# Side-chain replacements in a nanobody against a response regulatory domain

The site combines nonpolar side chains, which favor burial, with charged ones, which are costly to shield from water without a partner. A binder has to accommodate both across helix, strand and loop. The target is a response regulatory domain-containing protein from unclassified Candidatus Aminicenantes.

Target: MKFKILIVEDESIVALDIASLVKEMGYEVCGLVYSGEEALKVAERTSPDIVLLDIGLPGEVDGLTVAEQLKEKHQVAIVFLTGYTDETIETRLRSLQPLGILTKPVDDIAMKEILTKYNQAKK

Starting nanobody: EVQLVESGGGLVRAGGSLRLSCAASLRSDLLDLVTIGWFRQDPGKEREFVAAIRWSDGSTSYPDSVKGRFTISKDNARNAVYLQMNNLKPEDTAVYYCAVLANTGWDPERFGYWGQGTQVTVSS

This is the structural model for those sequences.
Amino acid sequence: MKFKILIVEDESIVALDIASLVKEMGYEVCGLVYSGEEALKVAERTSPDIVLLDIGLPGEVDGLTVAEQLKEKHQVAIVFLTGYTDETIETRLRSLQPLGILTKPVDDIAMKEILTKYNQAKK
Amino acid sequence: EVQLVESGGGLVRAGGSLRLSCAASLRSDLLDLVTIGWFRQDPGKEREFVAAIRWSDGSTSYPDSVKGRFTISKDNARNAVYLQMNNLKPEDTAVYYCAVLANTGWDPERFGYWGQGTQVTVSS
Repeated sequence: MKFKILIVEDESIVALDIASLVKEMGYEVCGLVYSGEEALKVAERTSPDIVLLDIGLPGEVDGLTVAEQLKEKHQVAIVFLTGYTDETIETRLRSLQPLGILTKPVDDIAMKEILTKYNQAKK
Repeated sequence: EVQLVESGGGLVRAGGSLRLSCAASLRSDLLDLVTIGWFRQDPGKEREFVAAIRWSDGSTSYPDSVKGRFTISKDNARNAVYLQMNNLKPEDTAVYYCAVLANTGWDPERFGYWGQGTQVTVSS
């Protein structure tokens, strides 16, 4: 049984590149969504194990709020994707105890290291 | 990277038919994560939605202006989408674009990759 990843990213090129990478690592992609509202709906329906979450999402619900709601309602591990970070933003992200934080453009090696950590934790 | 290549455009008399093709250079296992659509545009106007198909379940959507005349379909073996256009009218004259949305939800405003377009001209 493959672990399920929900990808929350509003840029189609980035989303498909990430989907390709994680599928090659043996994960199932249970959804690609572009907004926090859709992420919450899909998570309810598919029960993902891991959510790759862009904190710069468009719309009324920002990525940090989405992460808080996901962790409150589901047993998910979160990996944040960010285009920019400073100490204030990083402190807020780390307070949610994510599996990892990745800057965009996503480095394949960094993603593999984070997801390998998840696999090892679940053995 | 995703590339979309449209073909099948041309000149046709009113009442005639054309079949447009869109070849997607995307891995077949990623196609289940996308919706592919057709749009058309006259010079100086906004693009108009024409048809869409969700690859995973084959569900389709059409505006009233083409419903019953146009049919979108997919070919899993060729990673291609087709637009069958029947009973063509002069107002169907436009450049037709294929576009892809990387989203398992349904939001046609979020199509992110576009082809170069193919011209369809319908004469009286």

All structures and effects come from comparing computed models, not from measurement. Numbering is sequential along each chain and follows no antibody scheme. Replacements are always in the binder, and each candidate is compared with the working design, the best so far.

## L33I + D107E

L33I + D107E is expected to weaken binding. In the working design, CDR1 L33 packs against target V29 and L32, while CDR3 D107 hydrogen-bonds to target Y34. Both replacements conserve chemistry but change shape, and the candidate has no reliable pose to show which matters.

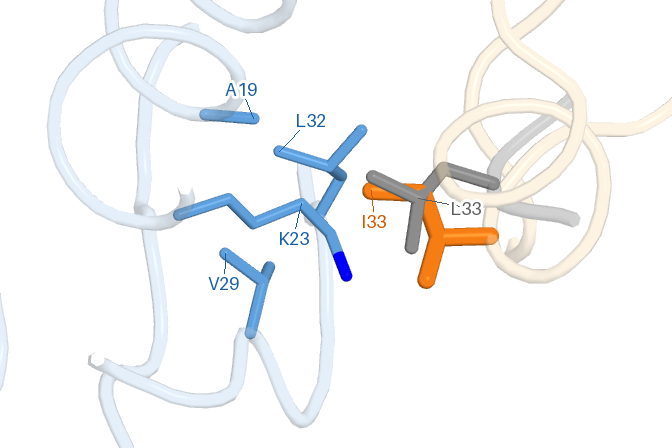
L33I near target V29 and L32, with the old side chain gray, the new one orange and target residues blue. Throughout, dashed lines are the polar contacts of just the one model drawn; some don't hold up in repeat predictions, and the text doesn't count them.

## L30F + R110G + G112A

The predicted affinity of L30F + R110G + G112A trails that of the working design. CDR1 L30 normally rests on target helix residues A19, S20 and K23, and CDR3 R110 forms a salt bridge with target D10. Glycine cannot keep that bridge, but the uncertain pose leaves the three effects unresolved.

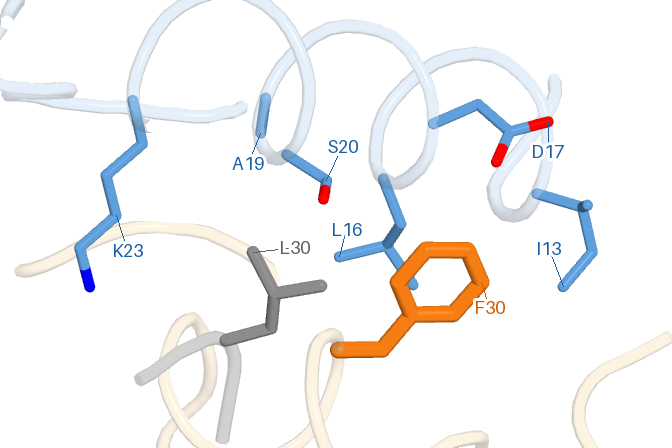
L30F near target A19, S20 and K23.

## L30G + D107Y

L30G + D107Y weakens the modelled interaction. It removes the leucine from the target helix and puts a bulky ring where aspartate bonded to target Y34. Either could explain the loss, and no dependable pose emerges.

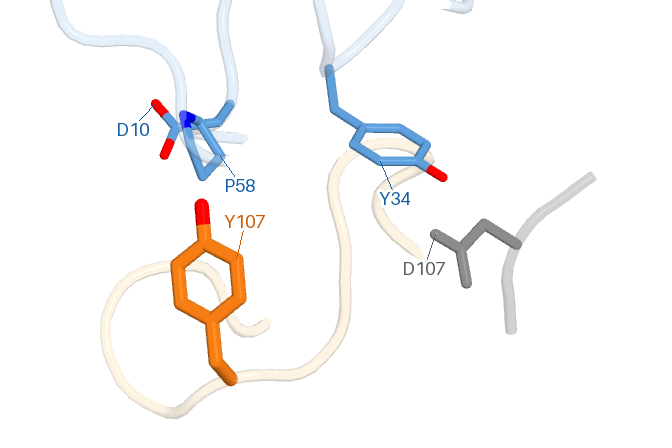
D107Y overlaid on the earlier pose, near target D10, Y34 and P58.

## L33I + D107E + Y113K

Versus the working design, L33I + D107E + Y113K is predicted to bind about equally well and is not retained. I33 keeps the leucine's contacts and adds target L16. E107 still touches target Y34 but loses the hydrogen bond and approaches the like charge of target E38. CDR3 K113 gives up the tyrosine's contact with target I13. Y113K alone separates this candidate from the first, so it appears to offset the other two, although it makes no steady contact itself.

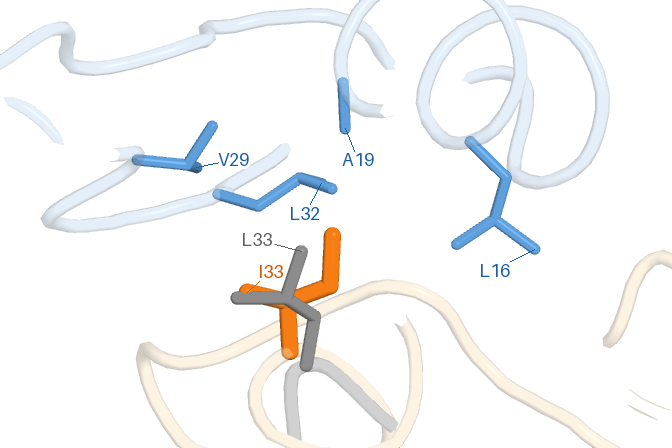
L33I near target L16, V29 and L32.

## D29W

D29W is expected to reduce affinity. CDR1 D29 lies against target K23, so a large neutral ring probably suits this positive neighbor less than a carboxylate does. The new pose is too uncertain to confirm this.

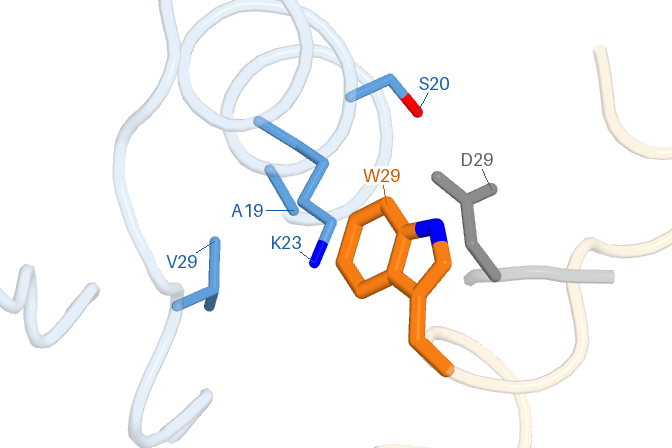
D29W near target S20 and K23.

## L33Q + N103P

Computed affinity with L33Q + N103P falls below the working design's, without a settled pose. Glutamine brings a polar amide to target V29 and L32. Proline constrains CDR3 where N103 touched target Y34, and either change may be responsible.

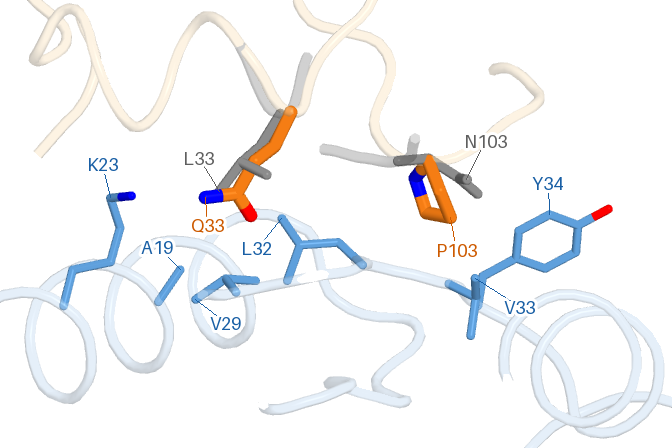
L33Q and N103P overlaid on the earlier pose, near target V29, L32 and Y34.

## L33I + T104G

L33I + T104G greatly weakens the predicted interaction. CDR3 T104 hydrogen-bonds to the backbone of target L32, whose side chain meets binder L33. Disturbing both contacts together may be costly, though the model offers no trustworthy placement.

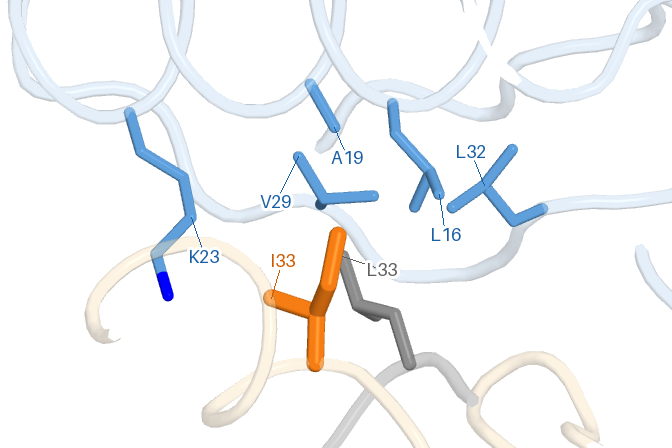
L33I near target V29 and L32.

## L30F + G112S

Relative to the working design, L30F + G112S is predicted to bind worse. CDR3 G112 only grazes target S12, whereas L30 sits directly on the helix. Both unfavorable candidates carrying phenylalanine suggest a poor fit there, but neither isolates it or yields a clear pose.

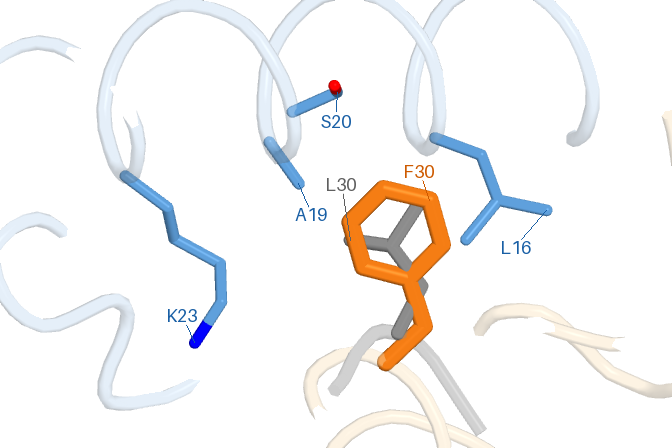
L30F near target A19, S20 and K23.

## L30K + D107P

L30K + D107P is expected to weaken binding sharply. Lysine would bring positive charge beside target K23, and proline cannot reproduce the aspartate's hydrogen bond to target Y34. With the pose unresolved, both explanations remain inferences.

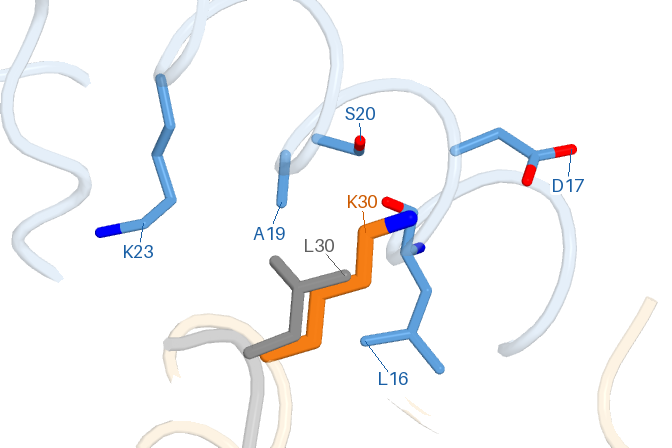
L30K overlaid on the earlier pose, near target A19, S20 and K23.

## A102P + T104H + G105F

The modelled affinity of A102P + T104H + G105F is lower than the working design's. In CDR3, A102 fits against target S12 and L16, T104 bonds to target L32, and G105 just brushes it. Added rigidity and bulk may distort this stretch, which the model cannot place confidently.

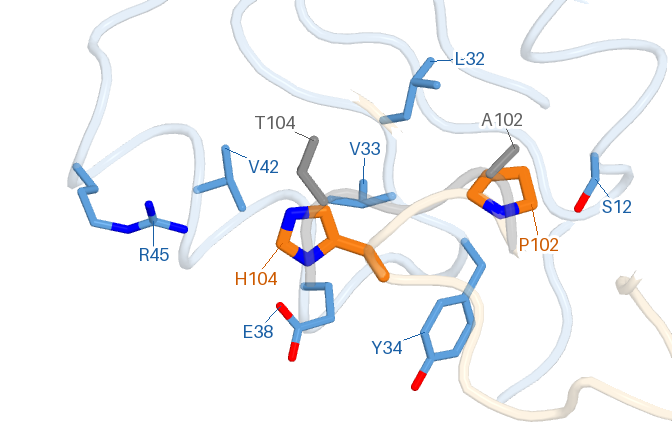
A102P and T104H overlaid on the earlier pose, near target S12, L32 and Y34.

## G112R

G112R leaves the predicted interaction about unchanged and is not kept. Glycine's marginal contact with target S12 gives way to an arginine with no persistent partner. The position seems to tolerate a long side chain without using its charge.

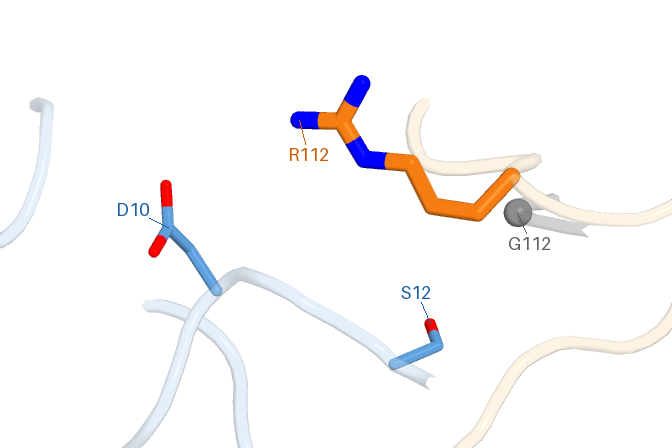
G112R near target D10 and S12.

## L30H

Compared with the working design, L30H binds worse in the prediction and lacks a reliable pose. This single replacement suggests that a flat, polar ring covers target A19 and the hydrocarbon stem of K23 less well than leucine.

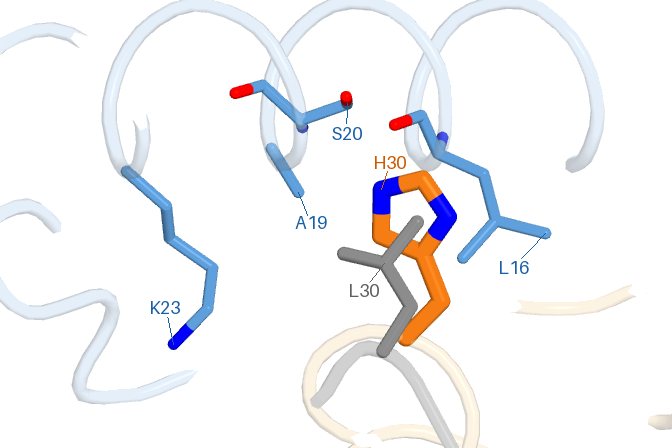
L30H overlaid on the earlier pose, near target A19, S20 and K23.

## L26S + D29E

L26S + D29E is expected to lower affinity greatly. CDR1 L26 has only a faint contact with target L16, and glutamate preserves the charge beside target K23. These contacts do not explain so large a loss, and the new pose is indeterminate.

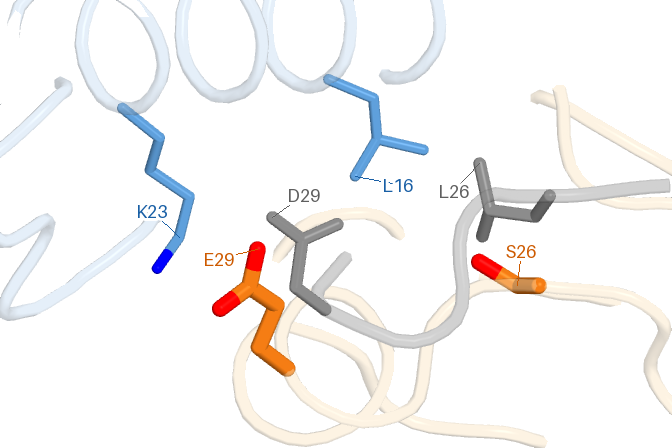
L26S and D29E near target L16 and K23.

## Y113V

The predicted affinity conferred by Y113V exceeds that of the working design, and valine is carried forward. Like tyrosine, it packs against target I13, while binder R110 loses its salt bridge to target D10. The contacts do not explain the gain. Together with the Y113K result, it suggests that the tyrosine ring is a liability here.

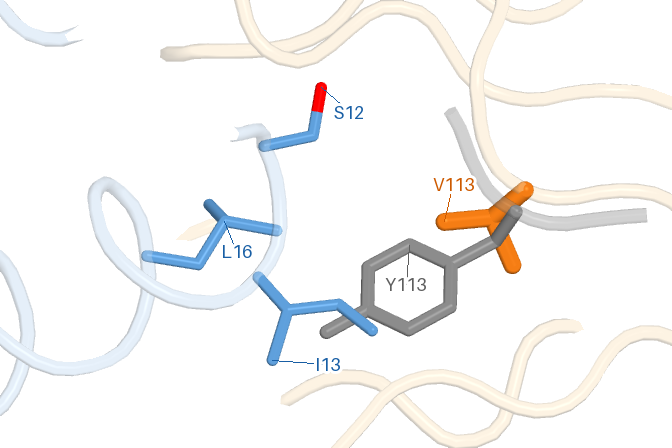
Y113V near target S12, I13 and L16.

## L33E

L33E severely weakens the modelled interaction, and no credible pose remains. The leucine covers target V29 and L32, so glutamate probably pays to bury a charge against hydrocarbon.

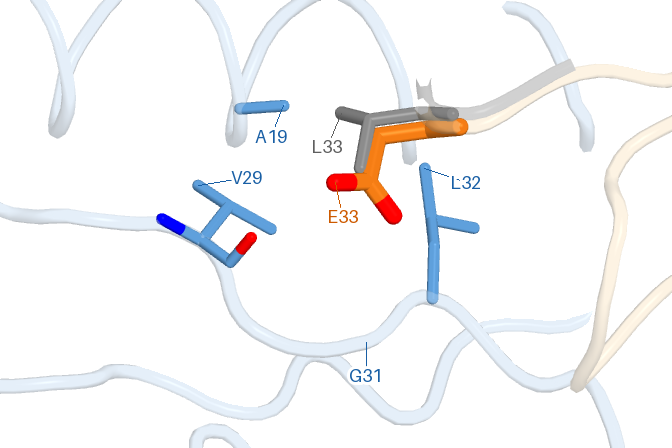
L33E overlaid on the earlier pose, near target V29 and L32.

## L30A

Against the working design, L30A is predicted to bind far worse. Alanine remains nonpolar but is probably too short to span target A19, S20 and K23. Although the pose is uncertain, the series at this position suggests that leucine's size and shape both matter.

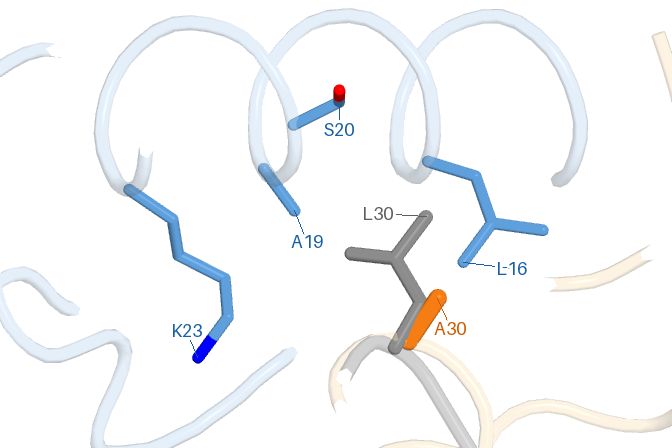
L30A overlaid on the earlier pose, near target A19, S20 and K23.

## N103G + T104G + R110F

N103G + T104G + R110F is expected to improve binding and becomes the working design. R110, already without its salt bridge, touched target Y34, whereas F110 packs against target D10, Y34 and P58. G103 leaves target Y34 and skims L32, G104 loses the threonine's hydrogen bonds, and binder L101 now reaches target Y34.

A more flexible loop may allow better packing around the target tyrosine, but no replacement can be credited alone. T104G also appeared in a large predicted loss with L33I, so its effect may depend on context.

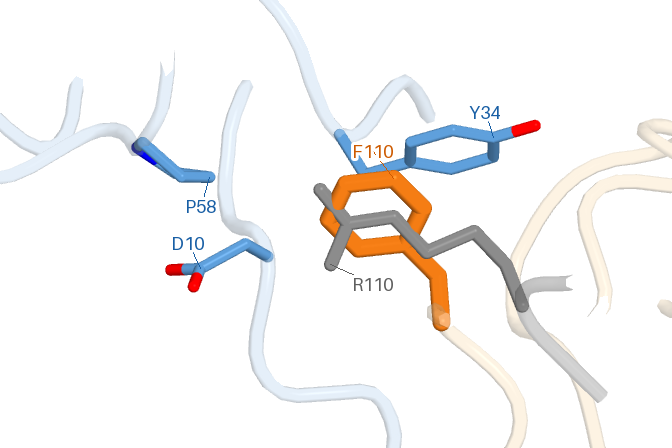
R110F near target D10, Y34 and P58.

## G104E + G112A

Predicted affinity with G104E + G112A surpasses the working design's, and both are retained. Where G104 had no steady contact, E104 forms a salt bridge with target R45. A112 places a methyl group against target I13, whereas glycine only grazed S12.

Binder A102 gains contact with target L32, and binder D107 recovers its hydrogen bond to target Y34. Binder L30 and V34 lose contact with target S20 and L16, respectively. The new charge pair and packing plausibly outweigh these losses, though their shares are unknown.

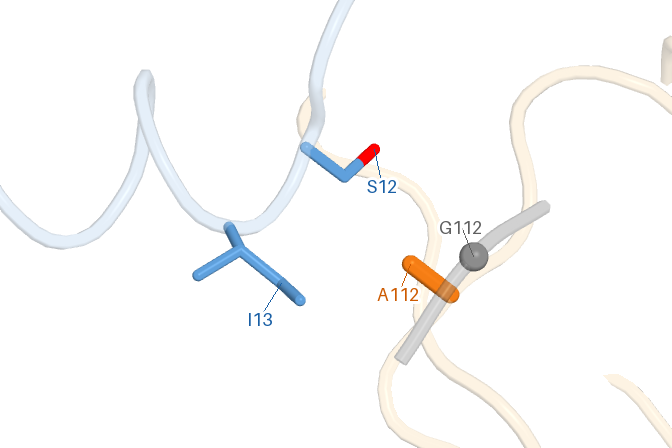
G112A near target S12 and I13.

## Final design

The best design overall carries N103G + T104E + R110F + G112A + Y113V, all in CDR3. It has a confidently modelled interface and is predicted to bind far better than the starting nanobody.

Final nanobody: EVQLVESGGGLVRAGGSLRLSCAASLRSDLLDLVTIGWFRQDPGKEREFVAAIRWSDGSTSYPDSVKGRFTISKDNARNAVYLQMNNLKPEDTAVYYCAVLAGEGWDPEFFAVWGQGTQVTVSS

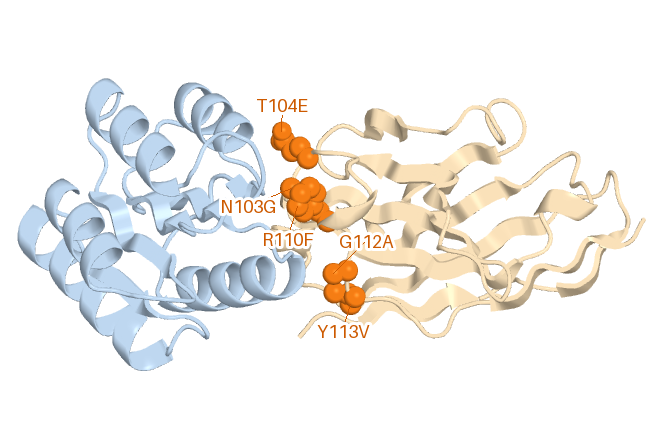
The final complex, with the target pale blue, the binder pale orange and side chains that differ from the start as orange spheres.

## What the target wants from a binder

In CDR1, the predictions favor leucine at 30 against target A19 and K23, and leucine at 33 against target V29 and L32. They also favor aspartate at 29, which forms a salt bridge with target K23 in the final model.

In CDR3, they favor nonpolar packing with well-placed acids. Binder L101 and aromatic F110 meet target Y34, to which binder D107 hydrogen-bonds. Small A102 fits against target S12, L16 and L32, while A112 and V113 cover target I13. Binder E104 pairs with target R45, following a glycine at 103. Of the retained replacements, only Y113V has support in isolation.

The predictions argue most directly against shrinking L30 or giving it a polar ring, placing negative charge at 33, and putting tryptophan at 29. Every candidate with a proline introduced into CDR3 is also disfavored, though each carries other replacements.